# Designing a minibinder for a Flavobacteriaceae barrel protein

The target, an outer membrane protein beta-barrel domain-containing protein from Flavobacteriaceae (possibly a single domain of it): MGAQTNEPLLANRLYADGHSYPDFLFGEKHAWLLIGYSITGSTAVEIQAFYDKYVMEERLRVPLTVKQYFGSKWYVFSGVEYDFLLTSMENLDAIQQNITKPQIKPRLDYLGGVGYDVQKDFMLDVKVNQQINDSKLHYFGQKTNTGRNSLLTIGGRYKF

The starting binder, 64 residues long: EYRFRIVDKPKKDLSRKLEILEEFFELAKKSKDKGSDVELDFWFHFPMDGDIVRLEIYLESDDR

Modelled complex:
């Protein structure tokens, strides 16, 4: 997960990862960036950016987390995440109807979770997001805009 | 290179989403067997305000 080098001390603690897919079907795009700083050999601070352009909407999510390992495989993480709606078909429809441009406030969440490095290059995690601000932006573009909501995510990454 | 997204299934249909994930895992294995560098990411998202689960799958395959 992090870079381990013999460069200057600050550079040895910094690590980064990322990928992008500019040419999906229907003009969809995905990009991901992670920048991390190893406070200790078992504790790191990470900031990530997830850019997703879908057919009907464009999202940017920016989590900022602290990650703590216990041993070599189990870790916990917690932090905050902003989710920005950059463009949506709902906004375009409002403009066509000559309605004041709707401004959907970014959603701010607390997040926390647990992960497990099953083996080299395979990890699983469980994450919970809890909305903490009064935003009408939902986790999916298809959900109703009522109240504060929570999201449970179970995920994994396998690099061959 | 591609990304796959499934939206709209009731939470009761989770087993079908697991079958889809299994199919992508088999695709990843085939690509690895051909010598590609492969990454498979997946997320199951369960919002608490509905009975819908979203599955996102991300499969990257590079020939080096």
């Amino acid at each position: 997960m992090g870079a381990q080098t013999n460069e200057p001390l600050l550079a040895n603690r910094l690590y980064a990862d990322g990928h992008s897919y500019p040419d999906f079907l229907f003009g969809e795009k995905h990009a991901w960036l992670l920048i991390g700083y190893s406070i200790t050999g078992s504790t790191a601070v990470e900031i990530q950016a997830f850019y997703d352009k879908y057919v009907m909407e464009e999202r940017l999510r920016v989590p900022l987390t602290v990650k703590q390992y216990f041993g070599s495989k189990w870790y916990v993480f917690s932090g905050v995440e902003y989710d920005f709606l950059l463009t949506s078909m709902e906004n375009l429809d409002a403009i066509q109807q000559n309605i004041t441009k709707p401004q959907i406030k970014p959603r701010l969440d607390y997040l926390g979770g647990v992960g497990y490095d099953v083996q080299k290059d395979f990890m699983l995690d469980v994450k919970v997001n809890q909305q903490i601000n009064d935003s009408k932006l939902h986790y999916f573009g298809q959900k109703t805009n009522t109240g504060r909501n929570s999201l449970l995510t179970i995920g994994g990454r396998y690099k061959f | 290179e591609y990304r796959f997204r499934i939206v709209d299934k009731p939470k009761k249909d989770l087993s079908r989403k697991l079958e889809i994930l299994e199919e992508f895992f088999e695709l990843a294995k085939k690509s690895k067997d051909k010598g590609s560098d492969v990454e498979l990411d997946f997320w199951f998202h369960f919002p608490m305000d509905g009975d819908i689960v979203r599955l996102e799958i991300y499969l990257e395959s590079d020939d080096r």

The site centers on the target's last strand, from Ser150 to the terminal Phe160. The binder's second strand lies alongside it, joined by backbone hydrogen bonds. The binder's helix meets Phe160, while its first and third strands reach the target's Tyr21, His30, Tyr54 and Phe140.

All structures and outcomes here come from computational predictions of the interface, not from measurements. Each step mutates the current lead, initially the starting binder, and is compared with it.

## The paired strand and the helix

Step 1. Would K32N/W43N set the binder's predicted binding back?

Prediction: No, it moves forward. On the binder's helix, Asn32 touches the target's Phe160 as lysine did, and adds a hydrogen bond to its backbone. On the second strand, Asn43 keeps tryptophan's contact with the target's Thr153, suggesting that a large ring is unnecessary there. Either mutation could account for the gain, and both enter the current lead.

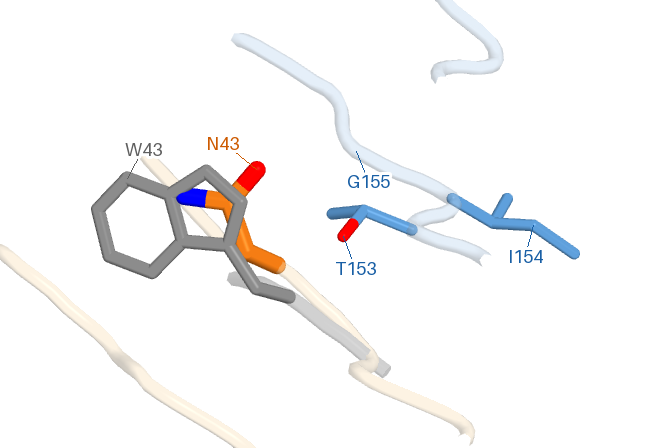
W43N near the target's Thr153, Ile154 and Gly155, with the old side chain gray, the new one orange and target residues blue. Only one of the repeated predictions is pictured each time, with dashes for its possible hydrogen bonds; the discussion ignores those that don't recur across predictions.

Step 2. Is predicted binding lost with N32L/E39D?

Prediction: Yes, it declines. Leucine at helix position 32 still touches the target's Phe160, but its side chain cannot hydrogen-bond. On the second strand, the shorter Asp39 keeps the salt bridge to the target's Arg157 and the contact with Lys159, yet no longer lies against the arginine. The binder's Phe25 also loses the target's Tyr158 and Phe160. These losses may outweigh a new hydrogen bond from the binder's Arg54 to the target's Tyr54. The pair is dropped.

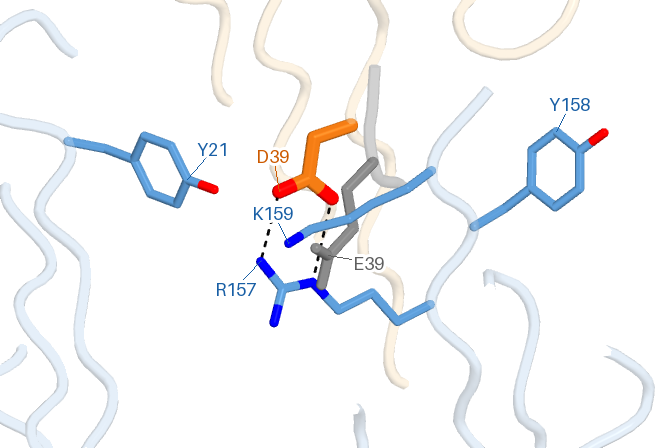
E39D with the target's Tyr21, Arg157, Tyr158 and Lys159.

Step 3. Does D41Q/H45V help or harm predicted binding?

Prediction: Neither, really. Both positions are on the second strand. Gln41 rests against the target's Arg157, as aspartate did. Val45 gives up histidine's contact and hydrogen bond with the target's Thr153, but keeps Phe140 and reaches Tyr139, which also gains a hydrogen bond from the binder's Glu56. The exchanges may cancel out, and the current lead stays.

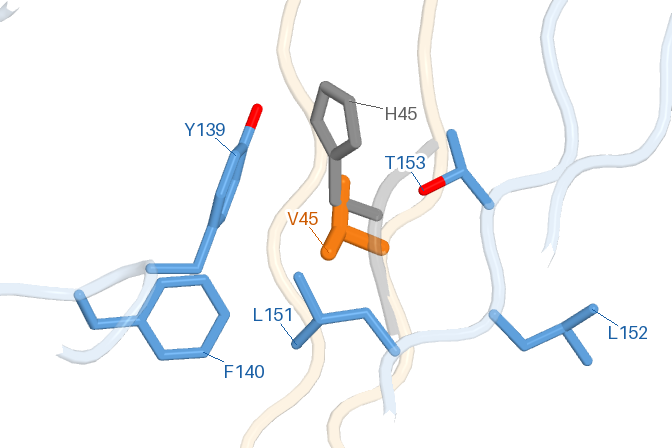
H45V with the target's Tyr139, Phe140, Leu151 and Thr153.

## The first strand and the aromatic side chains

Step 4. Judge the E1G/Y2H variant: does predicted binding drop?

Prediction: No, it holds steady. At the start of the binder's first strand, Glu1 has no lasting contact and Tyr2 only grazes the target's His19. Their replacements only brush the target's Tyr21, so little seems to be gained or lost. Neither is kept.

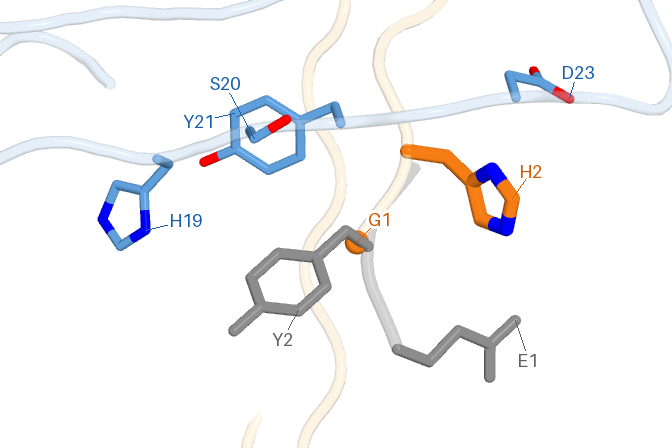
E1G/Y2H beside the target's His19, Ser20, Tyr21 and Asp23.

Step 5. Would F46R/Y58F be a setback for predicted binding?

Prediction: No, more like standing still. On the second strand, Arg46 loses phenylalanine's hydrophobic contacts with the target's Leu152 and Ile154 but preserves the backbone hydrogen bond to Leu152. On the third, Phe58 meets the target's Tyr21 just as tyrosine did. The binder's Pro47 also picks up the target's Tyr139. Backbone pairing may matter more than the ring at position 46. The current lead is unchanged.

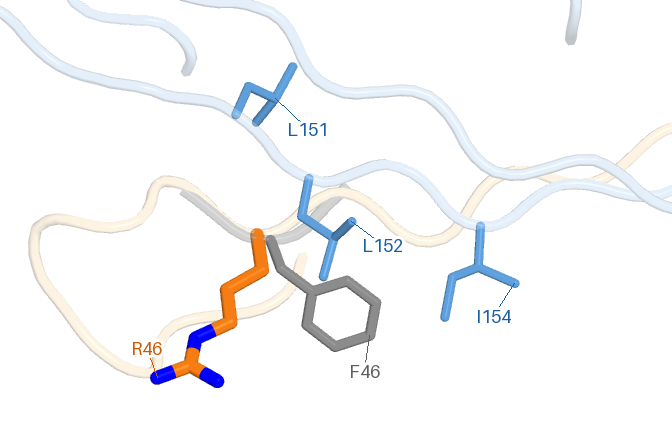
F46R with the target's Leu151, Leu152 and Ile154.

Step 6. Is predicted binding lost with F4Y/N32S?

Prediction: No, it is preserved. First-strand position 4 trades a faint contact with the target's Tyr21 for faint ones with Glu28 and Asp52. On the helix, Ser32 stays against the target's Phe160 without the hydrogen bond. That bond therefore looks dispensable, and its loss is unlikely to explain step 2 alone. The variant is set aside.

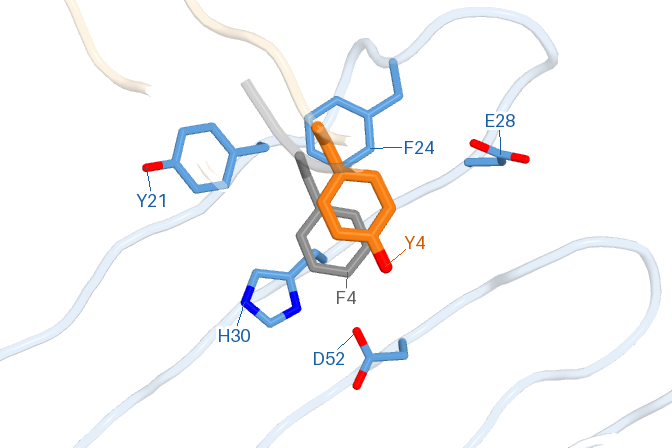
F4Y among the target's Tyr21, Phe24, Glu28, His30 and Asp52.

Step 7. Does M48N/E60F help or harm predicted binding?

Prediction: It makes no real difference. In the loop after the second strand, Asn48 keeps the backbone pairing with the target's Ser150 and adds a hydrogen bond to that residue's backbone, while trading contact with Leu152 for Asn149. On the third strand, Phe60 loses glutamate's hydrogen bond to the target's His19 but lies against both His19 and Tyr21. Polar and nonpolar changes may balance, and neither mutation is retained.

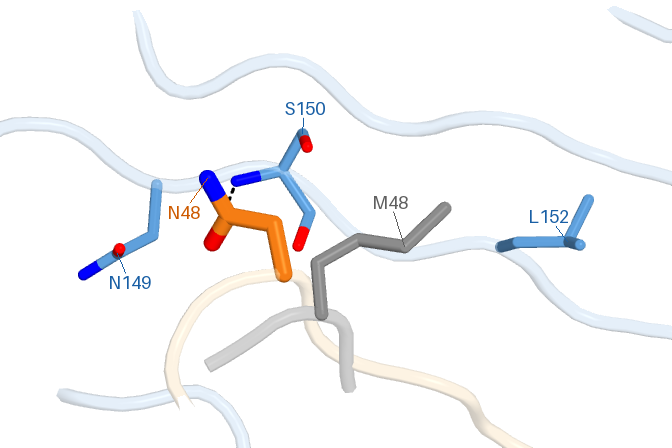
M48N with the target's Asn149, Ser150 and Leu152.

Step 8. Judge the F44Q/F46Y variant: does predicted binding drop?

Prediction: Yes, steeply, and the binder can no longer be placed reliably. In the current lead, these second-strand phenylalanines pair through their backbones with the target's Ile154 and Leu152, and the Phe46 ring touches both. Since position 46 accepts arginine in step 5, suspicion falls on Gln44, whose polar side chain might unsettle the strand or the binder's fold. Neither mutation is tested alone, and both are discarded.

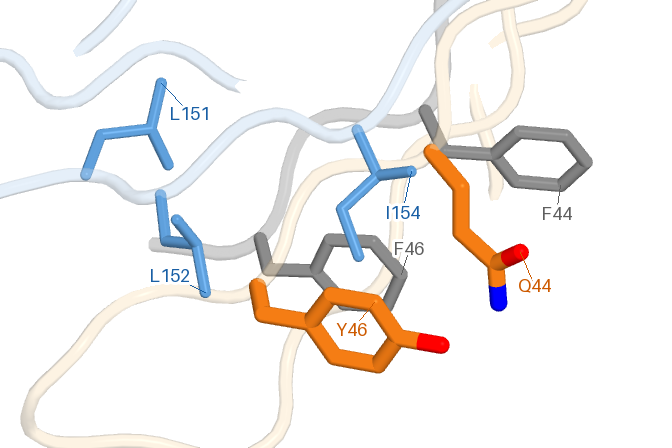
F44Q/F46Y with the target's Leu151, Leu152 and Ile154.

## Around the target's Phe140, Tyr54 and Tyr21

Step 9. Would Y2L/R54K set predicted binding back?

Prediction: No, it stays about level. First-strand Leu2 skims the target's Phe24 instead of His19, which the binder's Arg3 now touches and hydrogen-bonds. Third-strand Lys54 leans on the target's Phe140 as arginine did, plausibly because both offer a long aliphatic stem. The current lead stands.

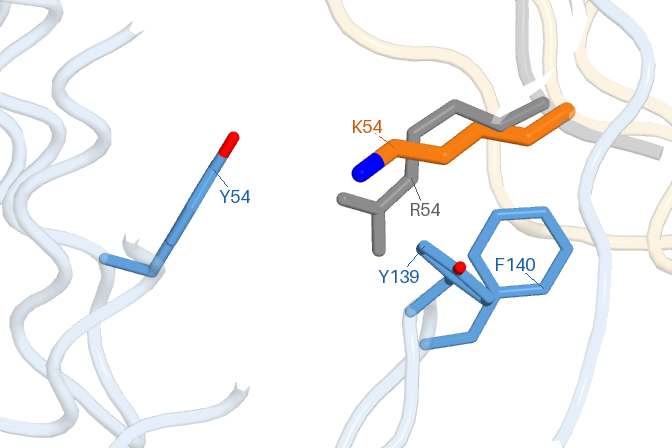
R54K with the target's Tyr54, Tyr139 and Phe140.

Step 10. Is predicted binding lost with H45R/E60V?

Prediction: No, it is maintained. Second-strand Arg45 keeps the target's Phe140 and Thr153 and adds Leu151, but loses the Thr153 hydrogen bond and brings positive charge near the target's Arg61. Third-strand Val60 exchanges the hydrogen bond and contact with the target's His19 for contact with Tyr21. Extra packing may offset the polar costs. The pair is not kept.

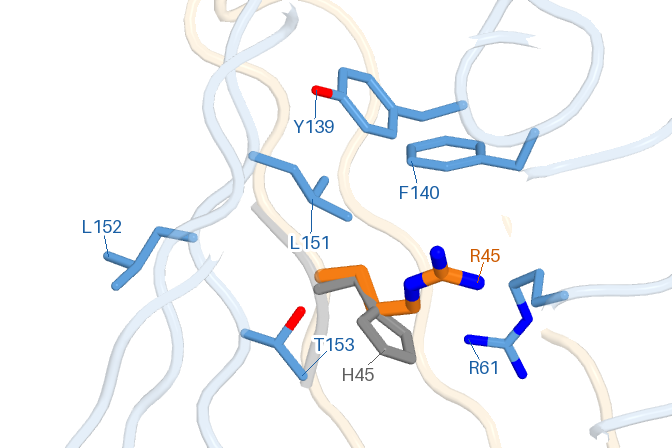
H45R with the target's Arg61, Phe140, Leu151 and Thr153.

Step 11. Does I6M/E56A help or harm predicted binding?

Prediction: It harms. First-strand Met6 reaches the target's Tyr54, where isoleucine has no steady contact. Third-strand Ala56, however, loses glutamate's salt bridge to the target's Arg61 and gains nothing in return. The missing charge pair is a plausible cause, though methionine could contribute. Both mutations are dropped.

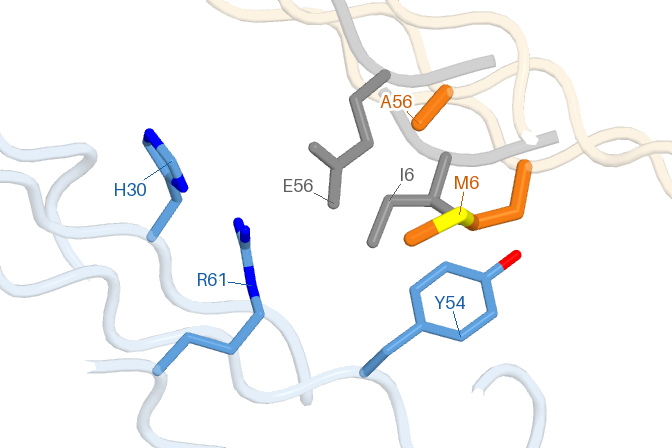
I6M/E56A with the target's His30, Tyr54 and Arg61.

Step 12. Judge the Y2K/A28G variant: does predicted binding drop?

Prediction: No, it climbs. Where tyrosine only grazed the target's His19, first-strand Lys2 lies along Tyr21 and hydrogen-bonds to the backbone of Ser20. Lysine's flexible stem and terminal amine suit that combination, which neither histidine nor leucine achieved here. The binder's Tyr58 also gains a hydrogen bond to the target's His30. On the helix, Gly28 has less contact with the target's Phe160 than alanine did, and Asn32 loses its hydrogen bond there. The contacts point toward Lys2, without isolating it. Both mutations join the current lead.

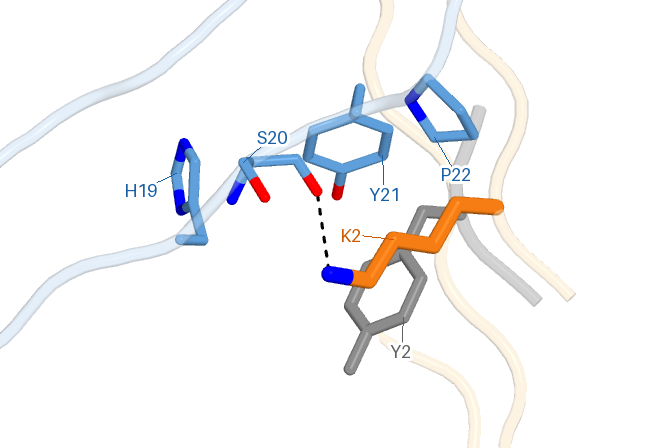
Y2K with the target's His19, Ser20, Tyr21 and Pro22.

## The paired strand, its loop and the third strand

Step 13. Would L40I/M48E be a setback for predicted binding?

Prediction: Yes, it worsens. Second-strand Ile40 keeps the backbone bond to the target's Tyr158 and adds contact with Phe160. Loop residue Glu48 keeps methionine's contacts with the target's Ser150 and adds hydrogen bonds to it. Farther away, though, the binder's Lys2 loses the target's Ser20 and Tyr21, and Tyr58 loses its bond to His30. These distant losses may outweigh the local gains. The current lead remains.

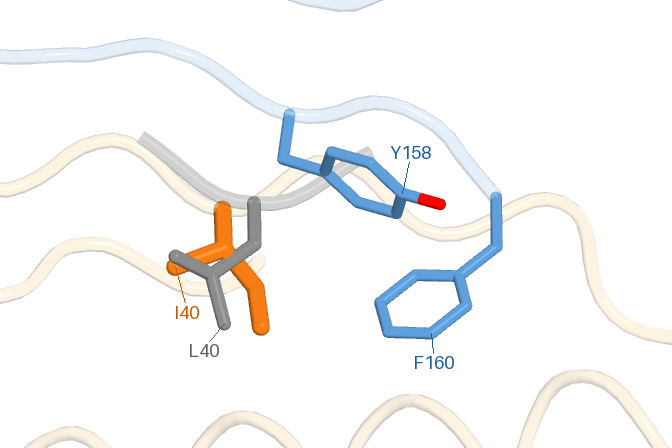
L40I with the target's Tyr158 and Phe160.

Step 14. Is predicted binding lost with I52K/E60I?

Prediction: Yes, it weakens. On the third strand, Lys52 abandons isoleucine's hydrophobic contact with the target's Phe140, and Ile60 loses glutamate's faint touch on Tyr21. The binder's Lys2 lets go of the target's Ser20 and Tyr21, and Ile6 of Tyr54, which it touches in this lead. The binder's Arg5 gains the target's His30 and a salt bridge to Asp52, but approaches the like-charged Arg61. Position 60 tolerated other hydrophobic residues earlier, so Lys52 is the likelier cause. Neither is kept.

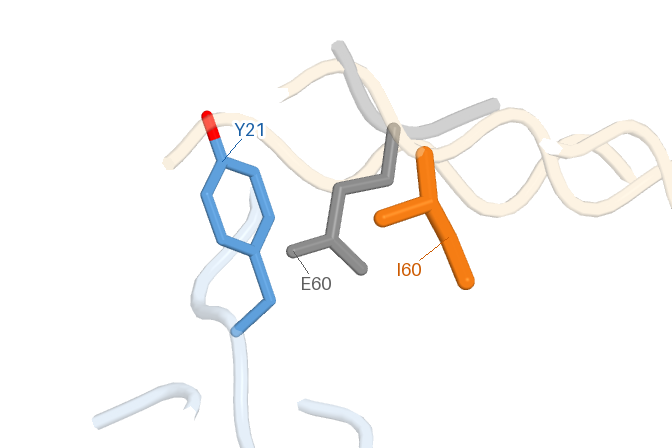
E60I near the target's Tyr21.

Step 15. Does M48N/E56M help or harm predicted binding?

Prediction: It harms greatly, and the binder shifts position. Loop residue Asn48 loses methionine's backbone pairing and contact with the target's Ser150. The binder's Lys2, Ile6 and Asp41 lose interactions with the target's Ser20, Tyr54 and Arg157, respectively. M48N was tolerated in step 7, which implicates third-strand Met56, the combination or the changed lead. Yet neither Glu56 nor Met56 steadily touches the target here, so the contacts leave the shift unexplained. The variant is discarded.

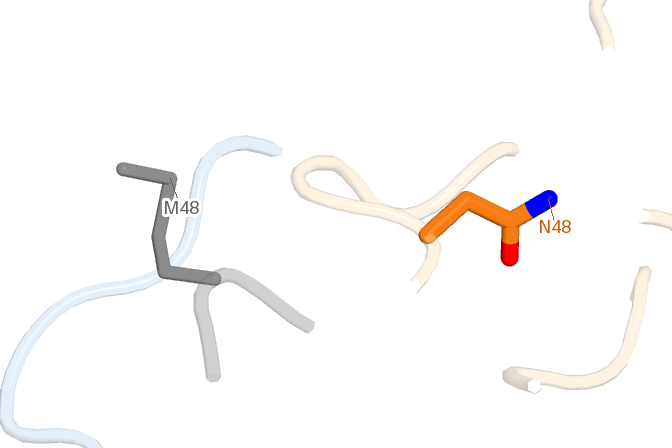
M48N with the earlier binder overlaid on the variant's pose, and no target residue near enough to draw.

Step 16. Judge the L40Y/F42R variant: does predicted binding drop?

Prediction: Yes, sharply, with no trustworthy placement of the binder. In the current lead, second-strand Leu40 and Phe42 pair through their backbones with the target's Tyr158 and Gly156, and the Phe42 ring covers Gly155 and Gly156. Glycines leave room that a flat ring can fill. A charged arginine there, or a bulkier tyrosine at 40, may disrupt the fit. Both are dropped.

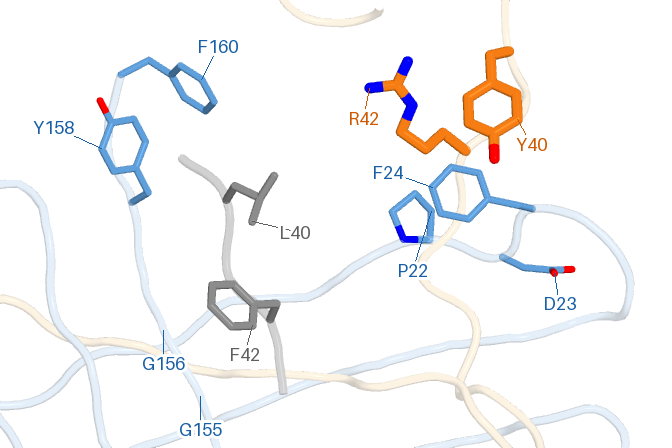
L40Y/F42R overlaid on the earlier design's pose, with the target's Phe24, Gly155, Gly156, Tyr158 and Phe160.

## The whole interface

The best design comes from step 12. It carries Y2K/A28G/K32N/W43N, has a confidently modelled interface and is predicted to bind better than the starting binder.

Its sequence: EKRFRIVDKPKKDLSRKLEILEEFFELGKKSNDKGSDVELDFNFHFPMDGDIVRLEIYLESDDR

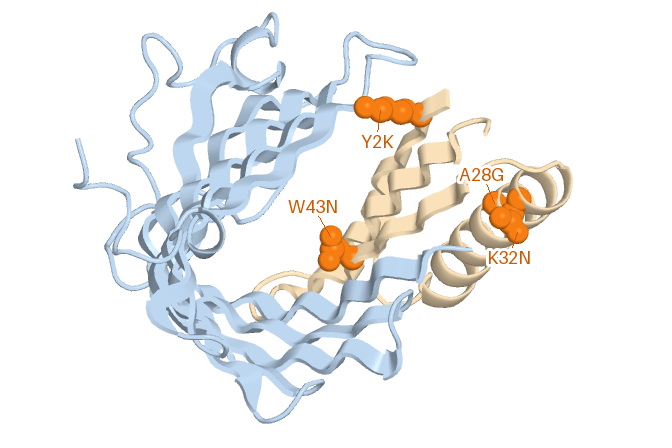
The final complex, with the target pale blue, the binder pale orange and the side chains that differ from the start as orange spheres.

Because every step changes two residues, preferences at single positions remain inferences. The predictions favor an intact backbone pairing between the binder's even-numbered residues 38 to 48 and the target's last strand. They favor hydrophobic Leu40, Phe42 and Phe44 along it, with the Phe42 ring over the target's glycines. Acidic Glu39 and Asp41 complement the target's Arg157, although glutamine is tolerated at 41, and a small polar residue suffices at 43.

Around that strand, the predictions favor lysine at 2 for the target's Ser20 and Tyr21, and hydrophobic Ile52 for its Phe140. The binder's Phe25 and Asn32 rest against the target's Phe160, and Tyr58 against its Tyr21 and His30. Binder positions 45, 46, 54 and 60 accept some variety.

The predictions argue against polar or charged residues at 42 and 44, lysine at 52, and replacing Glu56 with a nonpolar residue. They also caution against adding local contacts at the expense of those across the site.